Q: The target is flagellar protein FliT from Eubacteriales: MDKSAYIHILRDTLEKKVSVLDQLLVATLLQEKYLTENPNDMKDFEQAYTVKETLLEQLGKLDEGFELIYEHVREELSNHPVYQREEILNLQELIRQVTEKSTQIQAIEIRNKNRLDSYFSKQKEEIKSYKVNSKTASSYYKNMADQHNGESYFYDKKK

The starting binder is: MLTEEQKEFERLAKENEGDFDDADGLEDLLYLTRKRFKIFRKLLKEQMKEVRKEFKEFFKEYK

Backbone model:
Amino acid sequence: MDKSAYIHILRDTLEKKVSVLDQLLVATLLQEKYLTENPNDMKDFEQAYTVKETLLEQLGKLDEGFELIYEHVREELSNHPVYQREEILNLQELIRQVTEKSTQIQAIEIRNKNRLDSYFSKQKEEIKSYKVNSKTASSYYKNMADQHNGESYFYDKKK
Amino acid sequence: MLTEEQKEFERLAKENEGDFDDADGLEDLLYLTRKRFKIFRKLLKEQMKEVRKEFKEFFKEYK
């Protein structure tokens, strides 16, 4: 076994990190879409966190693997081994992608948090307004229902 | 964890300016990405936990 084995493990780990970060970015962008385009149905938004938690766990396992080889790779690099220029550049590009994607994810997550705070505040205000209007509207619909013999299915709170 | 860890995350991103294509440059980048990625994972985990807590509190109140 030669010293290039640790460099190949490093490359494999970085490629897997980029792949998982891409999936995490896609999930985070979908959450942004749900918040900006369809804020009334939060089921899909919340379900995305289950996927993101799985992806974050995968990143944790990859990071554990990286930690096992980190000192070996550093020792190998510090001995000024002969690598092809393209190999070094490719590893640096993978690191750049890890940095770019994690920066993007973090930025979107912060924005989504602010959007959620606004969403929750708005929902609490609407519920207060609904309680006042629902008391009045319920009386109105009850009177109309007595005339038209109808009842709305949409008052069912889904459990 | 919020502002201070986010500032550290961003600071480490600016240090990632390897314009050398050799082993020394790669070693420096590995050191930086190692530190930065640990902060990223911590921040994201804490942020997601906070959001899910807010959903739980919201649905509990308006259930």
């Amino acid at each position: 076994m030669d010293k290039s084995a640790y460099i190949h493990i490093l490359r494999d780990t970085l490629e897997k990190k980029v792949s998982v970060l891409d999936q995490l970015l896609v999930a985070t962008l979908l959450q942004e879409k749900y918040l900006t385009e369809n804020p009334n149905d939060m089921k899909d938004f919340e379900q995305a966190y289950t996927v993101k938690e799985t992806l974050l766990e995968q990143l944790g396992k990859l990071d554990e693997g990286f930690e096992l080889i980190y000192e070996h790779v550093r020792e190998e690099l510090s001995n000024h081994p002969v690598y092809q220029r393209e190999e070094i550049l490719n590893l640096q590009e993978l690191i750049r992608q890890v940095t770019e994607k994690s920066t993007q994810i973090q930025a979107i997550e912060i924005r989504n948090k602010n959007r959620l705070d606004s969403y929750f505040s708005k929902q609490k205000e609407e519920i207060k307004s609904y309680k006042v209007n629902s008391k009045t509207a319920s009386s109105y619909y009850k009177n109309m229902a007595d005339q038209h013999n109808g009842e709305s299915y949409f008052y069912d709170k889904k459990k | 964890m919020l502002t201070e860890e986010q500032k550290e995350f961003e600071r480490l991103a600016k240090e990632n300016e390897g314009d050398f294509d050799d082993a020394d440059g790669l070693e420096d980048l590995l050191y930086l990405t190692r530190k930065r990625f640990k902060i990223f994972r911590k921040l994201l985990k804490e942020q997601m936990k906070e959001v899910r807590k807010e959903f739980k509190e919201f649905f509990k109140e308006y259930k």

A: All structures and binding effects here are computed predictions, not experimental findings.

Q: In the binder's first helix, Gln6 hydrogen-bonds to target Gln106 and touches Ile110; in its second, Asp24 grazes target His80. Would ordering Gln6→Ile with Asp24→Asn give me a better binder?

A: No, an equivalent one is predicted. Both new side chains only brush the target, so that hydrogen bond seems dispensable. The start remains the running best.

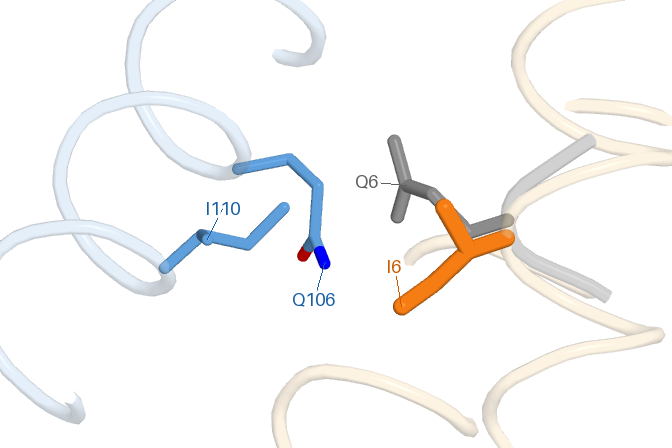
Gln6→Ile beside target Gln106 and Ile110, with the old side chain gray, the new orange and the target's residues blue. Here and below, any dashes link polar atoms that lie close in one sampled model; some don't hold up in repeat predictions, and the text doesn't count them.

Q: Binder Ala13 grazes target Thr99, Arg34 salt-bridges target Glu67, and Phe37 lies against target Lys17, Leu21 and Val98. How do Ala13→Arg, Arg34→Asn and Phe37→Ala affect the bound state?

A: The modelled bound state is unaltered. Ala37 loses most of the ring's contacts, but Arg13 reaches target Thr103 and Asn34 hydrogen-bonds to Glu67, perhaps compensating.

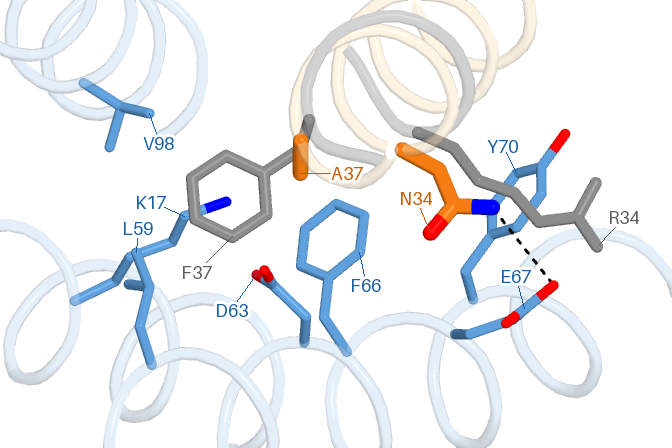
Arg34→Asn and Phe37→Ala near target Lys17, Asp63, Phe66 and Glu67.

Q: Binder loop residue Phe20 hydrogen-bonds through its backbone to target Gln92. In the second helix, Arg36 touches target Thr99 and Arg41 salt-bridges target Asp63. Any binding penalty from Phe20→Val, Arg36→Phe and Arg41→Glu?

A: None; it's a predicted bonus, and this becomes the running best. Val20 adds packing against Gln92, and Phe36 covers target Thr99 and Ser102. That packing may outweigh placing Glu41 near the similarly charged Asp63, though no substitution is tested alone.

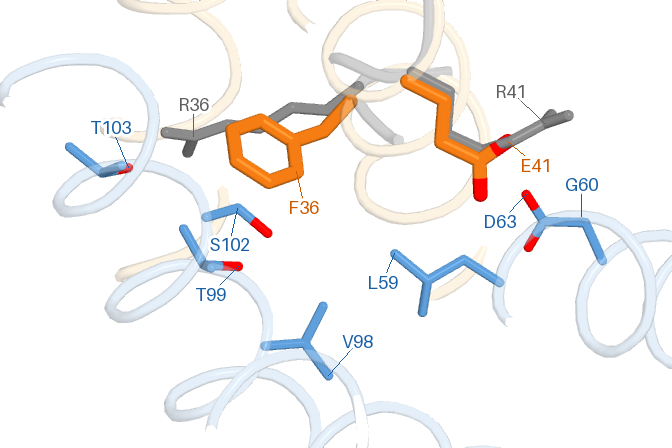
Arg41→Glu and Arg36→Phe near target Asp63, Thr99 and Ser102.

Q: Binder Tyr31 skims target Tyr70, Glu41 faces target Asp63, and terminal Lys63 has no lasting contact. Would Tyr31→Asp, Glu41→Arg and Lys63→Phe give me a better binder?

A: No, the prediction is an equivalent binder. Arg41 regains its salt bridge while the others add nothing, suggesting that the charge at 41 matters little.

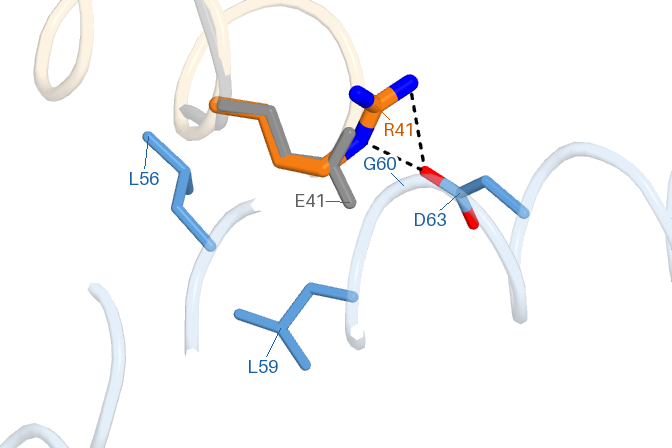
Glu41→Arg beside target Leu56, Leu59, Gly60 and Asp63.

Q: With binder Gln6 bonded to target Gln106 and Phe37 against target Leu21 and Leu59, how would you characterise the impact of Gln6→Arg and Phe37→Tyr?

A: Computed stability is about the same. Arg6 loses the hydrogen bond, and Tyr37 trades those leucines for target Phe66. The site apparently accepts either ring.

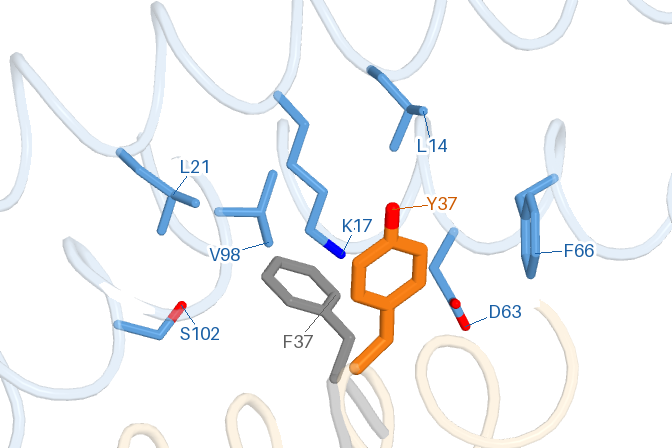
Phe37→Tyr among target Lys17, Asp63, Phe66 and Val98.

Q: Binder loop residue Asp19 hydrogen-bonds to target Gln92, and helical Glu27 pairs with target Arg74. Any penalty from Asp19→Ser and Glu27→Gln?

A: None is predicted, and no bonus either. Ser19 loses contact, while Gln27 exchanges the salt bridge for a hydrogen bond to target Ser78, possibly an even trade.

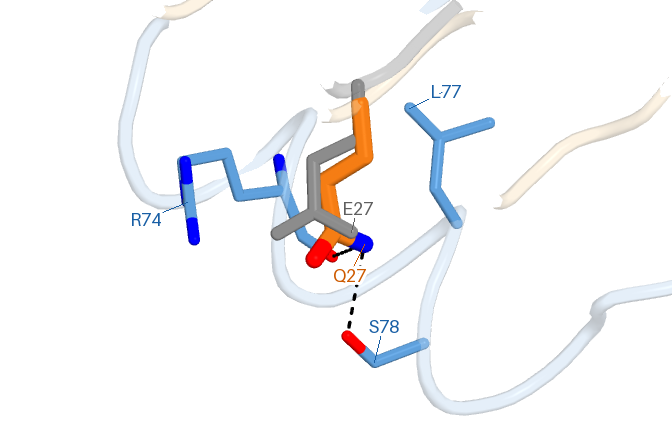
Glu27→Gln beside target Arg74, Leu77 and Ser78.

Q: Along the binder's second helix, Leu26 meets target Leu77, Ile88 and Leu91; Leu44 meets target Leu24, Ile105 and Glu109; and Phe58 meets target Phe120. Would Leu26→Phe, Leu44→Met and Phe58→Tyr improve the binder?

A: No, expected binding is equivalent. Phe26 additionally reaches target Leu10 and Ile95, Met44 swaps target Leu24 for Leu56, and Tyr58 hydrogen-bonds to target Tyr119. Hydrogen bonds lost elsewhere may cancel any gain.

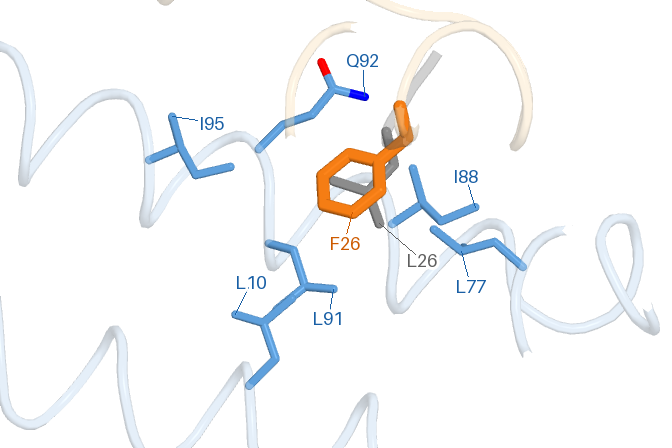
Leu26→Phe among target Leu10, Leu77, Ile88, Leu91 and Ile95.

Q: Binder Ala23 rests on target Leu77, Leu44 on target Ile105, and Lys63 is free. What do Ala23→Glu, Leu44→Met and Lys63→Phe do to the bound state?

A: Its predicted stability is unchanged. Glu23 extends to target Tyr83 and Ile88, and Phe63 finds no partner. Met44 again reaches target Leu56, probably just replacing one hydrophobic contact with another.

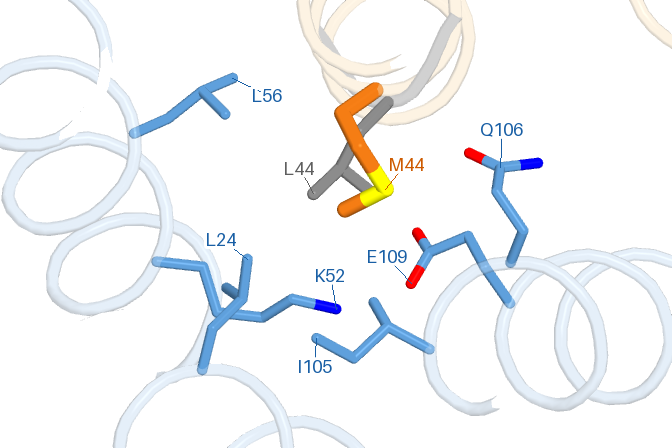
Leu44→Met near target Leu24, Leu56, Ile105 and Glu109.

Q: Binder Val20 holds target Gln92, and Thr33, in the second helix, touches target Ile95. Any penalty from Val20→Met and Thr33→Gln?

A: Yes, a predicted penalty. Gln33 gains a hydrogen bond to target Thr99, but binder residues 19 and 20 both lose theirs to Gln92. The loosened loop is a plausible cause.

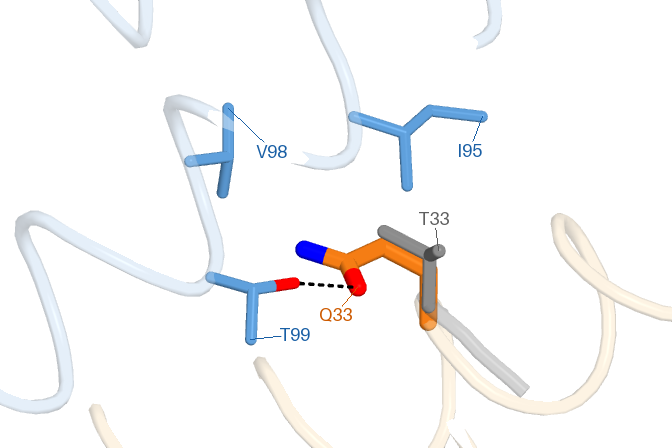
Thr33→Gln beside target Ile95, Val98 and Thr99.

Q: Late in the second helix, binder Glu54 pairs with target Lys113 but sits near Asp117, and Phe58 leans on target Phe120. Would ordering Glu54→Asn with Phe58→Tyr get me a better binder?

A: No, a comparable one is predicted. Asn54 sheds an attraction and a repulsion together, which may balance, and Tyr58 keeps Phe120 while hydrogen-bonding to target Gln123.

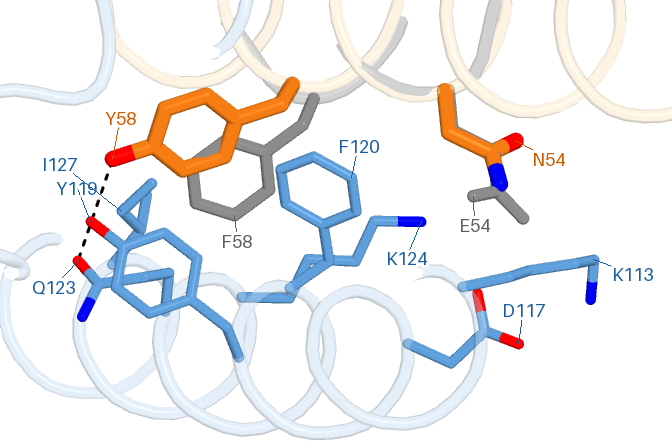
Phe58→Tyr and Glu54→Asn near target Lys113, Asp117, Phe120 and Gln123.

Q: Binder Leu26 contacts target Ile88; Phe40 nestles among target Leu21, Leu24 and Ile105; and Gln47 hydrogen-bonds to target Gln106. How do Leu26→Trp, Phe40→Thr and Gln47→Tyr affect the bound state?

A: The modelled bound state is greatly destabilised. Trp26 keeps its hydrophobic neighbours and Tyr47 trades its hydrogen bond for packing, but Thr40 only brushes target Ser102. Vacating that hydrophobic patch is a likely cost, though tryptophan's bulk may contribute.

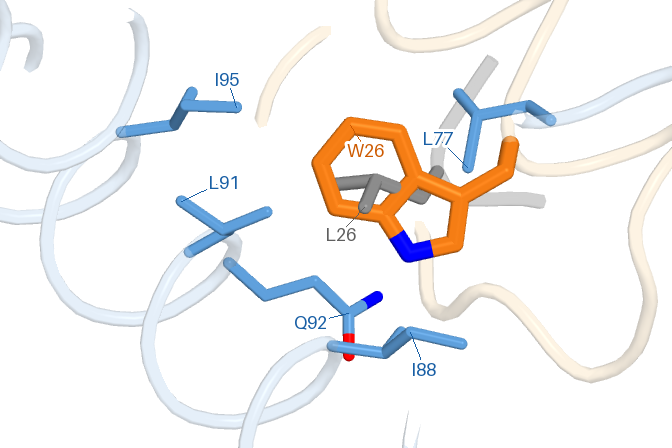
Leu26→Trp among target Leu77, Ile88, Leu91 and Ile95.

Q: Binder Leu44 lies against target Ile105 and Glu109, and Phe55 against target Met42, Phe45, Leu116 and Phe120. Any penalty from Leu44→Lys and Phe55→Ile?

A: None; predicted binding improves, making this the running best. Lys44 salt-bridges Glu109, hydrogen-bonds to target Gln106 and touches Leu56, so its hydrocarbon stem and charged tip seem suited to this mixed surface. Ile55 keeps most of the hydrophobic contacts, while binder Phe59 takes over Met42. Either substitution could contribute.

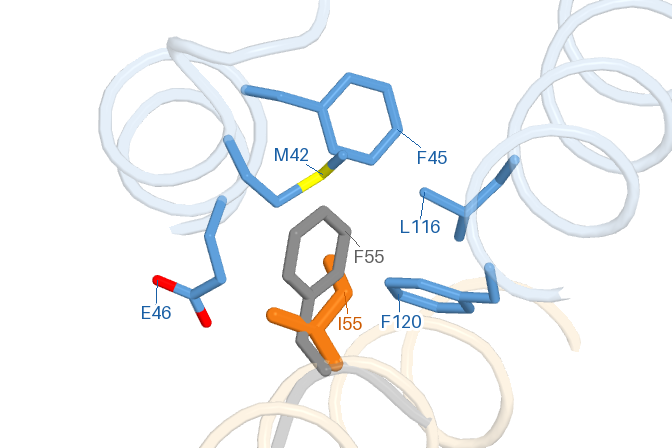
Phe55→Ile among target Met42, Phe45, Leu116 and Phe120.

Q: Binder Tyr31 grazes target Tyr70, and Lys44 pairs with target Glu109. Would Tyr31→Asp with Lys44→Met be a better binder?

A: No, a worse one is predicted. Asp31 hydrogen-bonds to Tyr70, but Met44 cannot make lysine's polar bonds. Since Asp31 is tolerated in an earlier variant, losing lysine is the likelier cause.

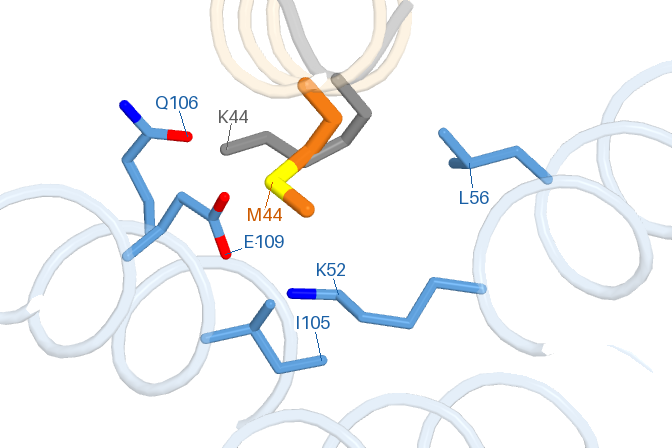
Lys44→Met beside target Leu56, Ile105, Gln106 and Glu109.

Q: Binder Leu29 touches target Gln92 and Ile95, while Ile55 and Phe58 share target Phe120. How would you characterise the impact of Leu29→Phe, Ile55→Asn and Phe58→Ile?

A: The computed complex is destabilised. Phe29 loses Gln92, and Ile58 keeps its neighbours. Asn55 hydrogen-bonds to target Glu46 but leaves Phe45 and Leu116, probably a poor exchange on this hydrophobic patch.

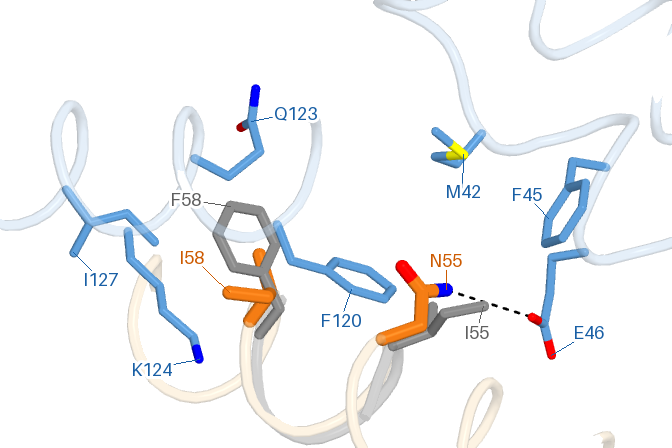
Phe58→Ile and Ile55→Asn near target Phe45, Glu46, Phe120 and Lys124.

Q: Binder Glu41 sits by target Asp63, and Lys44 bonds to target Gln106 and Glu109. Any penalty from Glu41→Arg and Lys44→Met?

A: Yes, a penalty is predicted. Arg41 restores the Asp63 salt bridge, while Met44 offers only packing. Both variants that remove Lys44 fare worse, which points to its polar bonds without isolating them.

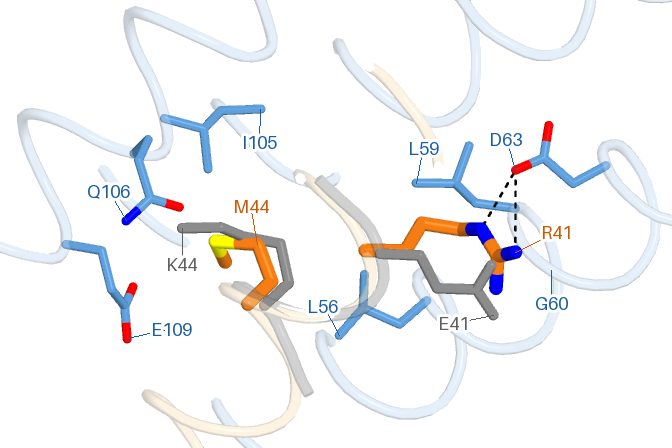
Lys44→Met and Glu41→Arg near target Asp63, Gln106 and Glu109.

Q: Binder Glu27 pairs with target Arg74; Phe37 meets target Leu14, Asp63 and Phe66; and Phe58 meets target Phe120, Gln123 and Lys124. Would Glu27→Trp, Phe37→Glu and Phe58→Asp give me a better binder?

A: No, a far worse one is predicted. Trp27 loses the salt bridge, Glu37 gives up most packing for a hydrogen bond to target Ser102, and Asp58 retains only Phe120. Earlier variants tolerate uncharged replacements at all three positions, so acids on hydrophobic surfaces may be the problem.

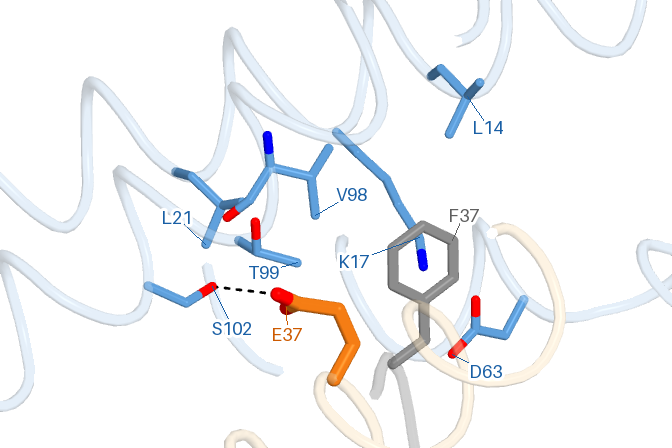
Phe37→Glu near target Leu14, Asp63, Val98 and Ser102.

Q: Which design is best overall?

A: The one carrying Phe20→Val, Arg36→Phe, Arg41→Glu, Leu44→Lys and Phe55→Ile. It is predicted to bind far better than the start, with a confidently modelled interface: MLTEEQKEFERLAKENEGDVDDADGLEDLLYLTRKFFKIFEKLKKEQMKEVRKEIKEFFKEYK

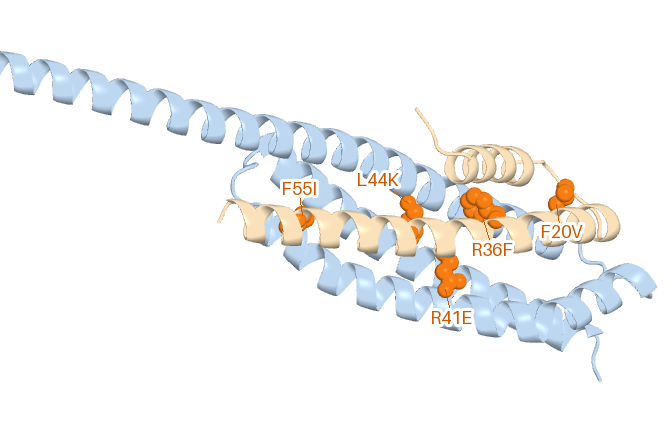
The final complex, with the target pale blue, the binder pale orange and the substituted side chains as orange spheres.

Q: What does this target want from a binder?

A: The predictions favor a long helix with a hydrophobic face: leucine or phenylalanine at 26 against target Leu77 and Ile88, Phe40 against target Leu21 and Ile105, and Ile55 and an aromatic residue at 58 around target Phe120. They also favor Lys44 beside target Gln106 and Glu109, Phe36 over target Thr99 and Ser102, and a loop with Val20 holding target Gln92.

They are largely indifferent to the changes tried at binder positions 6, 41 and 63, and extra contacts alone promise no gain. They disfavor variants with methionine at 20, a small polar residue at 40, asparagine at 55, acids at 37 and 58, or methionine in place of Lys44. Because the substitutions come in groups, each single-position preference remains an inference.